A phenylalanine on an exposed strand marks this site on a C-type lysozyme inhibitor domain-containing protein from Alphaproteobacteria. A 72-residue minibinder pairs its own strand with that one and rests a helix against the ring. Every structure and binding effect here is computed, not measured.

Target: MMRTAAACLALFALAAPAQAQTSFFLGLPISGDADRKLVRYDCEGAESFDVEYVNAAPNFLAFVPYDGQTYLMATVLSGSGARYAAANLVWWNKGTDAELYDLTQGEDAPPILTCSEHIQTP

Starting binder: GSSMAPVKAELRKAPDDDNYAEIIFRVDDNPSPEELRNVFEYLKQLFKYLGVDDAELAKALKAIYEKLLKSQ

This is the structural model for those sequences.
């Protein structure tokens, strides 16, 4: 329901509050216990960021920050390592190394991020 | 925001069932036609990866679209 008063004020033509949003819910069945792991990555030419991995079999997910947004990615079939995909992006985790690919750049394009797991010594 | 990820997602435990997790997606109200298309392409691809069949996918996208229309 939208009710607009004709007396809008130019003095308060500032942006509306931080974006109004509509929420949706997706339920995921879990086989056994879910496991959540937060991993920090150092990437060439970019600020470090955290990826949250959620292992909630049969669903294996990664929350990957990129370009000011967090992408929820689902695992896809991979010959080596773990690949997580959403939109045109693929996050490929190979042990402690990981790469982010933009599929719109073609099969032979280098990754748009090259990262390694941040390892902090006590 | 980025046109590549027009939704924000967070995971939380379902309140009533330990065998169930809930993902909350948030989409900005009043999206432009291009933004709406990007949201739907993102969700379509993601739901396919999660194993949602075509009939369920069509129903989910229709429900999201109708909810976004009502939020205007």
């Amino acid at each position: 329901m939208m009710r607009t008063a004709a007396a809008c004020l130019a003095l308060f033509a500032l942006a509306a509050p931080a974006q109004a949003q509509t929420s949706f819910f997706l339920g995921l069945p879990i086989s056994g216990d879910a496991d959540r792991k937060l991993v920090r990555y150092d990437c060439e030419g970019a600020e470090s960021f955290d990826v949250e991995y959620v292992n909630a079999a049969p669903n294996f997910l990664a929350f990957v920050p990129y370009d000011g947004q967090t992408y929820l990615m689902a695992t896809v079939l991979s010959g080596s390592g773990a690949r997580y995909a959403a939109a045109n992006l693929v996050w490929w985790n190979k042990g402690t190394d990981a790469e982010l690919y933009d599929l719109t750049q073609g099969e032979d394009a280098p990754p748009i991020l090259t990262c390694s797991e941040h390892i902090q010594t006590p | 925001g980025s046109s590549m990820a027009p939704v924000k997602a967070e995971l939380r435990k379902a309140p009533d069932d330990d065998n169930y997790a809930e993902i909350i997606f948030r989409v900005d109200d009043n999206p432009s036609p291009e933004e709406l298309r990007n949201v739907f392409e993102y969700l379509k691809q993601l739901f396919k990866y999660l194993g949602v069949d075509d009939a369920e996918l069509a129903k989910a996208l229709k429900a999201i679209y109708e909810k976004l229309l009502k939020s205007q």

Mutations are always in the binder, and the residues they contact belong to the target. Each design is built on and compared with the reference, initially the starting binder, and is carried forward only if predicted to be better.

Problem. L46, in the first helix, touches target L72. What happens to binding with L46→A?

Solution. It is predicted to go down. The model cannot place this binder reliably, perhaps because alanine leaves a hydrophobic gap.

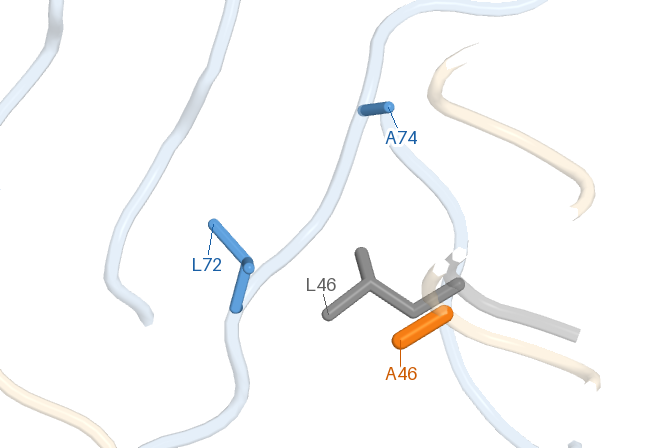
L46→A near target L72 and A74, with the old side chain gray, the new one orange and target residues blue. In every panel, a dashed line is a polar contact in that particular model; only those that persist from model to model count as bonds in the text.

Problem. Y49, in the same helix, lies against target V76 and A85. What's the verdict on Y49→H?

Solution. Indifferent: predicted binding hardly changes, so the reference stays. Histidine touches V76 and A74, suggesting that a smaller ring serves about equally well.

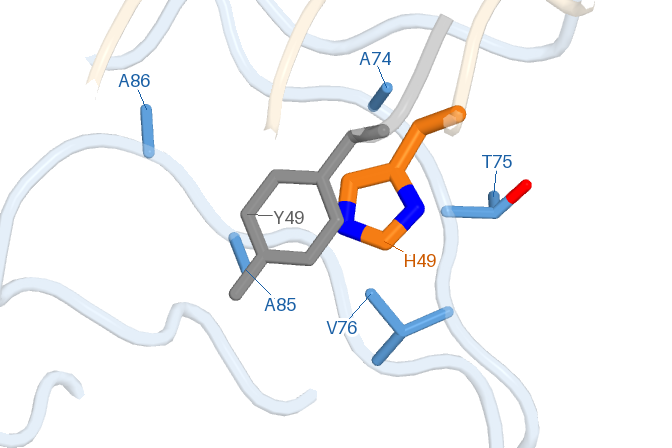
Y49→H beside target A74, V76 and A85.

Problem. Strand residue L11 contacts target V54 and F63, and I64 in the second helix meets target F24. Is L11→A/I64→N beneficial?

Solution. No, it is predicted to be detrimental. No dependable complex emerges. Both mutations remove hydrophobic surface, and either could be responsible.

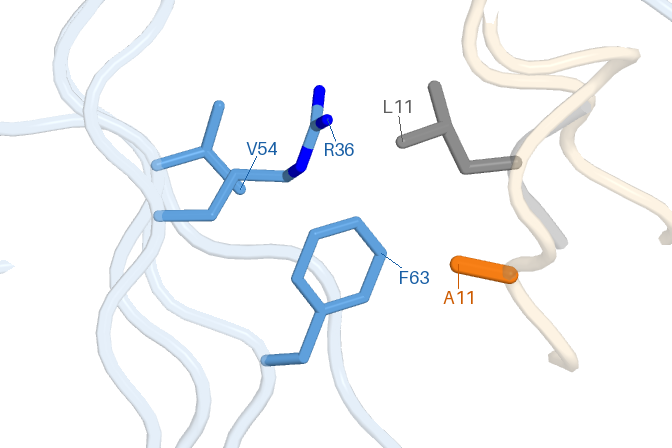
L11→A with target R36, V54 and F63.

Problem. Loop residue G51 makes no lasting target contact. What happens to binding with G51→H?

Solution. It likely goes up, and this design becomes the reference. H51 lies against target P58 and N59, with a backbone hydrogen bond to N59, while binder V52 gains target L26. The ring probably reaches surface that glycine cannot.

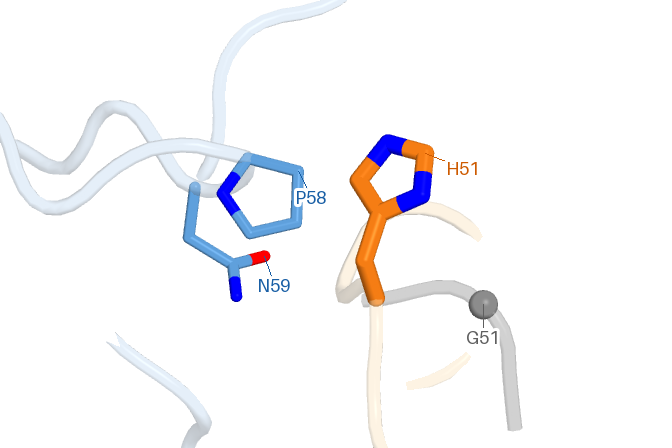
G51→H beside target P58 and N59.

Problem. Strand residue F25 pairs backbones with target F24 and touches F24, L26 and L72. A63, in the second helix, grazes F24. What's the verdict on F25→R/A63→Y?

Solution. Unfavorable: predicted binding is much weaker, and the binder's placement becomes uncertain. A charge among hydrophobic side chains is a plausible cause, but so is crowding by tyrosine.

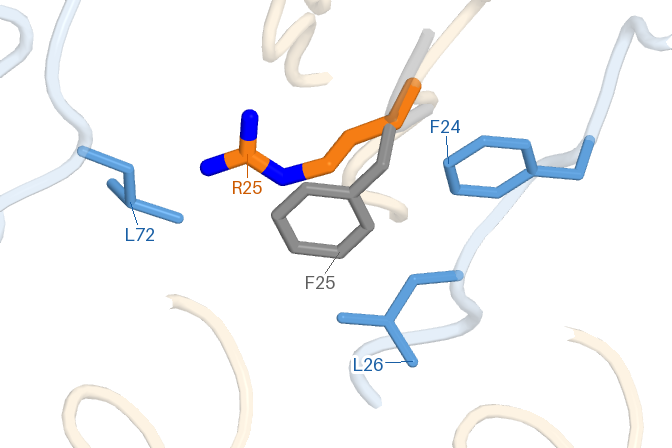
F25→R with target F24, L26 and L72.

Problem. M4, in the N-terminal loop, has no consistent partner. Is M4→L beneficial?

Solution. Yes, in the prediction, and it joins the reference. L4 meets target L89, binder V7 gains target Y71, and binder A9 gains target F63 and a backbone bond to T70. Despite losses elsewhere, the branched side chain seems to anchor this segment.

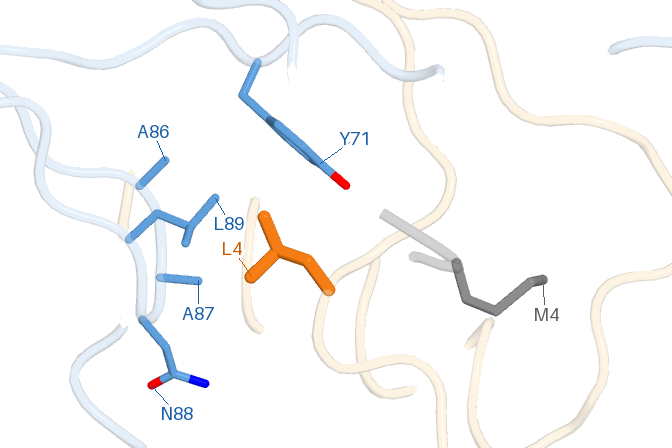
M4→L near target Y71, A87 and L89, with the old binder laid onto the new pose.

Problem. Loop residue D18 brushes target I30. What happens to binding with D18→Y?

Solution. It likely goes down. Tyrosine finds no stable partner, binder P15 loses I30, and binder V7 loses target Q69 and Y71. The contacts do not explain these distant effects.

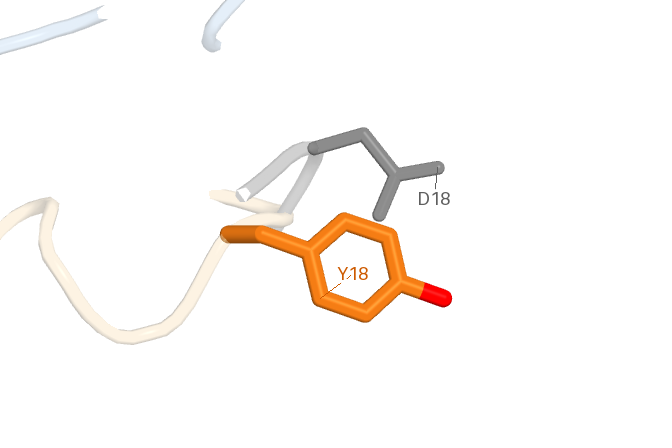
D18→Y, with no target residue close enough to draw.

Problem. E56, in the second helix, hydrogen-bonds to the backbone of target G27. What's the verdict on E56→M?

Solution. Unfavorable, with a large predicted loss. Methionine touches G27 but cannot replace the carboxylate's hydrogen bond, which may help position the helix. Binder V7 and A9 also lose contacts.

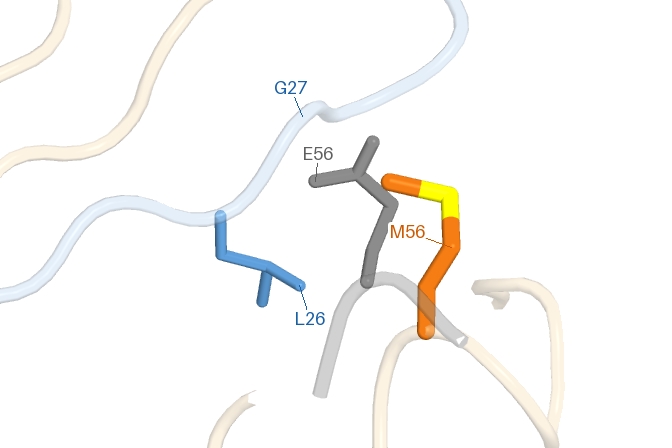
E56→M beside target L26 and G27.

Problem. In the N-terminal loop, P6 skims target Q69, while V7 bonds to Q69 through its backbone and touches target Y71. Is P6→A/V7→L beneficial?

Solution. No, it is predicted to be strongly detrimental. A6 has no regular partner, L7 only grazes Q69, and backbone bonds from binder A5 to target Y71 and binder A9 to target T70 disappear. Proline and β-branched valine both restrict the backbone, so either loss might loosen it.

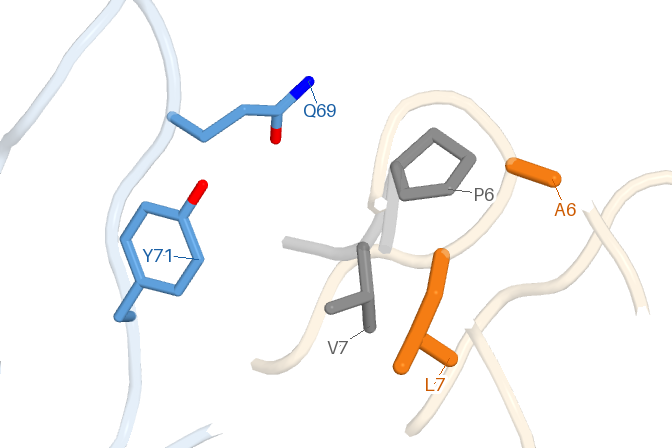
P6→A/V7→L near target Q69 and Y71.

Problem. Strand residue A9 touches target F63 and L72 and pairs backbones with T70. Loop residue V52 contacts target L26 and L28. What happens to binding with A9→T/V52→Y?

Solution. It likely falls sharply. T9 hydrogen-bonds to the L72 backbone but loses F63 and T70, and Y52 only skirts L28 and P29. Either larger residue may fit poorly.

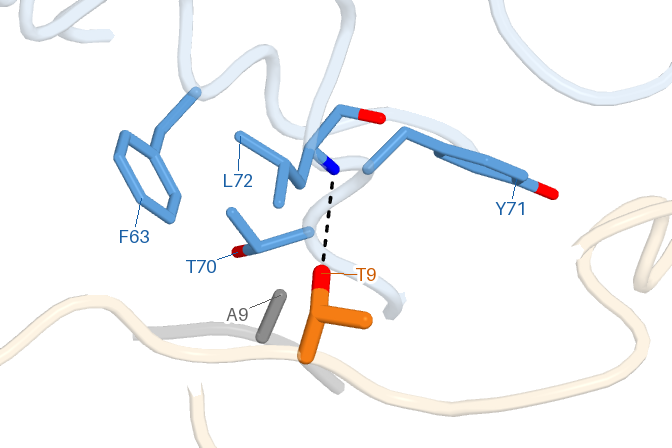
A9→T with target F63, T70, Y71 and L72.

Problem. Loop residue L4 rests against target L89. What's the verdict on L4→N?

Solution. Unfavorable: much weaker predicted binding. Asparagine holds no contact, and binder V7 and A9 release target Y71 and F63. Since it is similar to leucine in size, its polarity is the likely fault.

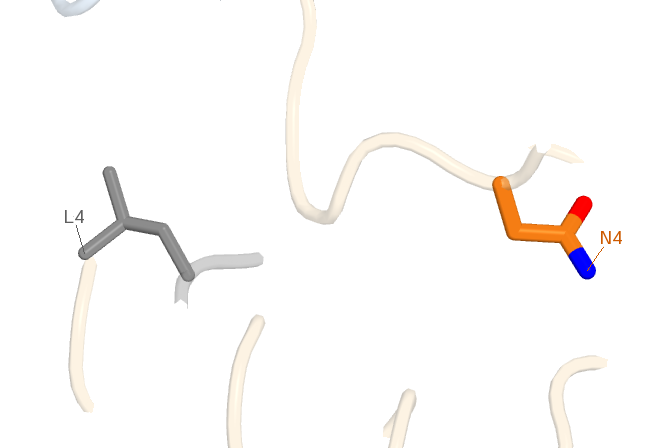
L4→N, with the old binder laid onto the new pose and no target residue close enough to draw.

Problem. Helix residues Y49 and A63 touch target V76 and, lightly, F24, respectively. Is Y49→H/A63→S beneficial?

Solution. Yes, it is predicted to help, and both mutations enter the reference. Each position keeps its partner, and binder D28 gains target Q19. The contacts offer little explanation. Y49→H was neutral in an earlier reference, but A63→S is untested alone.

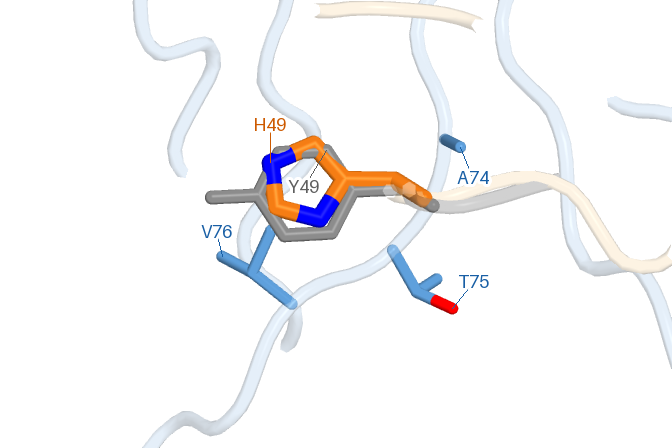
Y49→H beside target A74, T75 and V76.

Problem. L46 now contacts target L72 and M73, while A60, in the second helix, grazes target F25 and L26. What happens to binding with L46→E/A60→P?

Solution. It is expected to drop steeply. E46 touches only A86, P60 makes glancing contacts, and binder V7 loses target Q69, T70 and Y71. A charge in a hydrophobic spot and a proline within a helix are both suspects.

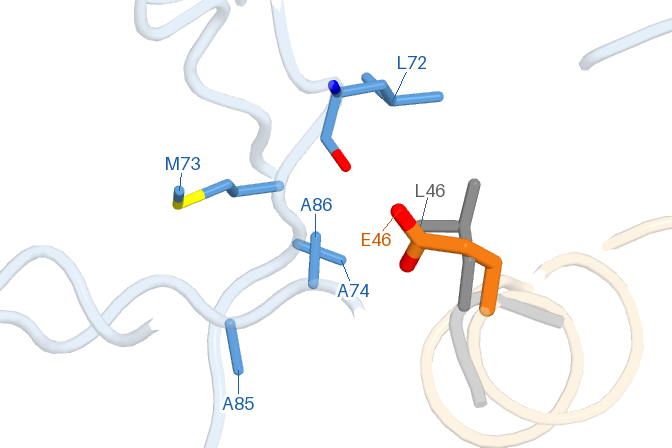
L46→E with target L72, M73 and A86.

Problem. Strand residue A21 pairs backbones with target L28, and Q45 in the first helix touches target A87. What's the verdict on A21→L/Q45→V?

Solution. Favorable: stronger predicted binding, and a new reference. L21 keeps the pairing and adds target I30, while V45 retains A87, although binder V7 and A9 lose contacts. Both nonpolar replacements plausibly suit their partners, and neither can be credited alone.

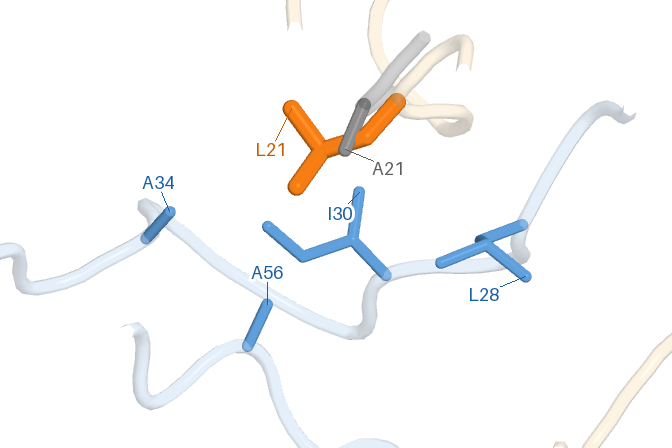
A21→L with target L28, I30, A34 and A56.

Problem. L11 contacts target V54, L61 and F63, and L46 touches target L72 and M73. Is L11→V/L46→F beneficial?

Solution. No, the prediction makes it detrimental. V11 gains a backbone bond to target R36 but loses V54 and L61. F46 adds L61 and A74, while binder V45 loses target A87. Valine may be too short, or phenylalanine too bulky.

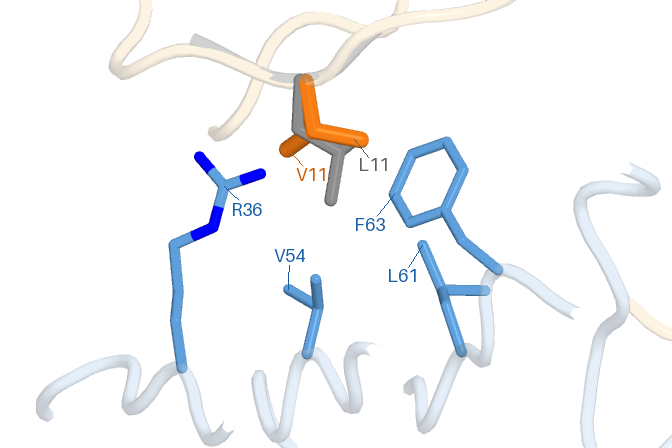
L11→V with target R36, V54, L61 and F63.

Problem. L46 again starts against target L72 and M73. What happens to binding with L46→F alone?

Solution. It likely goes down. The ring again adds L61 and A74, but binder L4 loses target Y71 and L89, and binder V45 trades target A87 for A85. Extra bulk apparently displaces useful contacts.

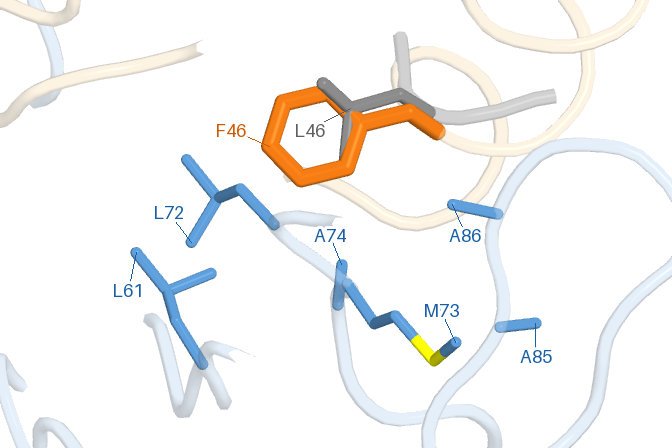
L46→F among target L61, L72, M73 and A74.

Problem. Loop residue A5 hydrogen-bonds through its backbone to target Q69 and Y71, and L46 meets target L72 and M73. What's the verdict on A5→S/L46→F?

Solution. Unfavorable, with a large predicted drop. F46 sits as before, binder L4 again loses Y71 and L89, and S5 keeps only the Q69 bond. This fares worse than L46→F alone, so serine probably further unsettles the loop.

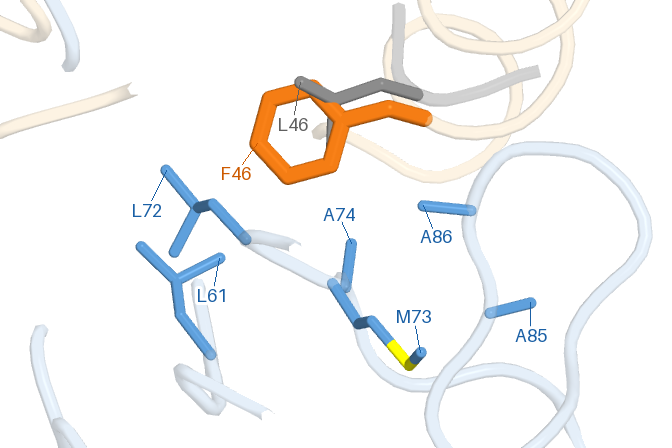
L46→F in the A5→S/L46→F design, with target L61, L72, M73 and A74.

Problem. Is L46→V, at that same contact with target L72 and M73, beneficial?

Solution. No, it is predicted to be detrimental. Valine keeps L72 but exchanges M73 for A86. It is shorter and less suited to helices, and with alanine and phenylalanine also falling short, leucine's shape seems to matter.

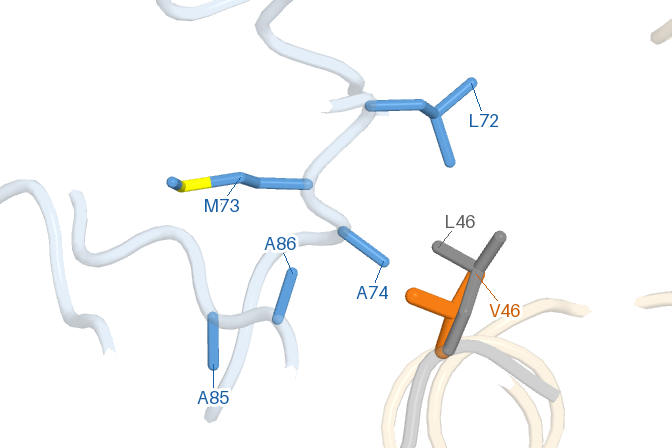
L46→V with target L72, M73 and A86.

The best design carries M4→L/A21→L/Q45→V/Y49→H/G51→H/A63→S. It is predicted to bind far better than the start, with a confidently modelled interface.

Final binder: GSSLAPVKAELRKAPDDDNYLEIIFRVDDNPSPEELRNVFEYLKVLFKHLHVDDAELAKALKSIYEKLLKSQ

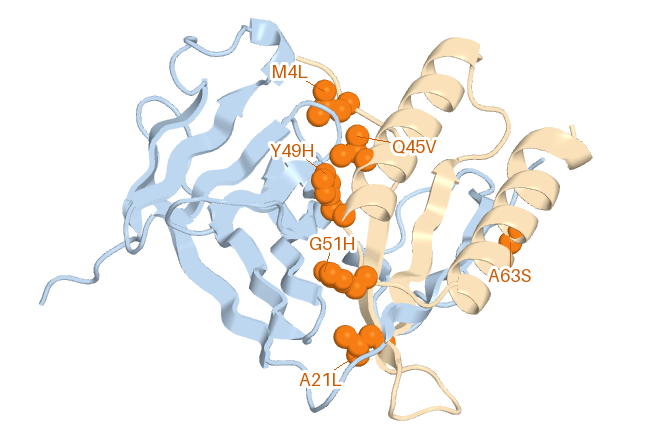
The final complex, with the target pale blue, the binder pale orange and the changed side chains as orange spheres.

The predictions favor a binder whose strand, through positions 21, 23, 25 and 27, pairs with target L28, L26, F24 and T22. Around it they favor hydrophobic side chains: binder F25 and I64 against target F24, binder L11 against target V54, L61 and F63, and binder L21 against target I30, though these were tested only in pairs of mutations. Single mutations give firmer support to leucine at binder position 46 against target L72 and M73, leucine at 4 near target L89, histidine at 51 beside target P58 and N59, and glutamate at 56 near target G27. Position 49 accepts either tyrosine or histidine.

The predictions argue against making position 4 polar, shrinking or enlarging 46, putting methionine at 56 or placing tyrosine at 18. Designs that put a charge at 25 or 46, add a proline within the second helix or alter the loop at 5 to 7 also fare poorly, although each carries another mutation.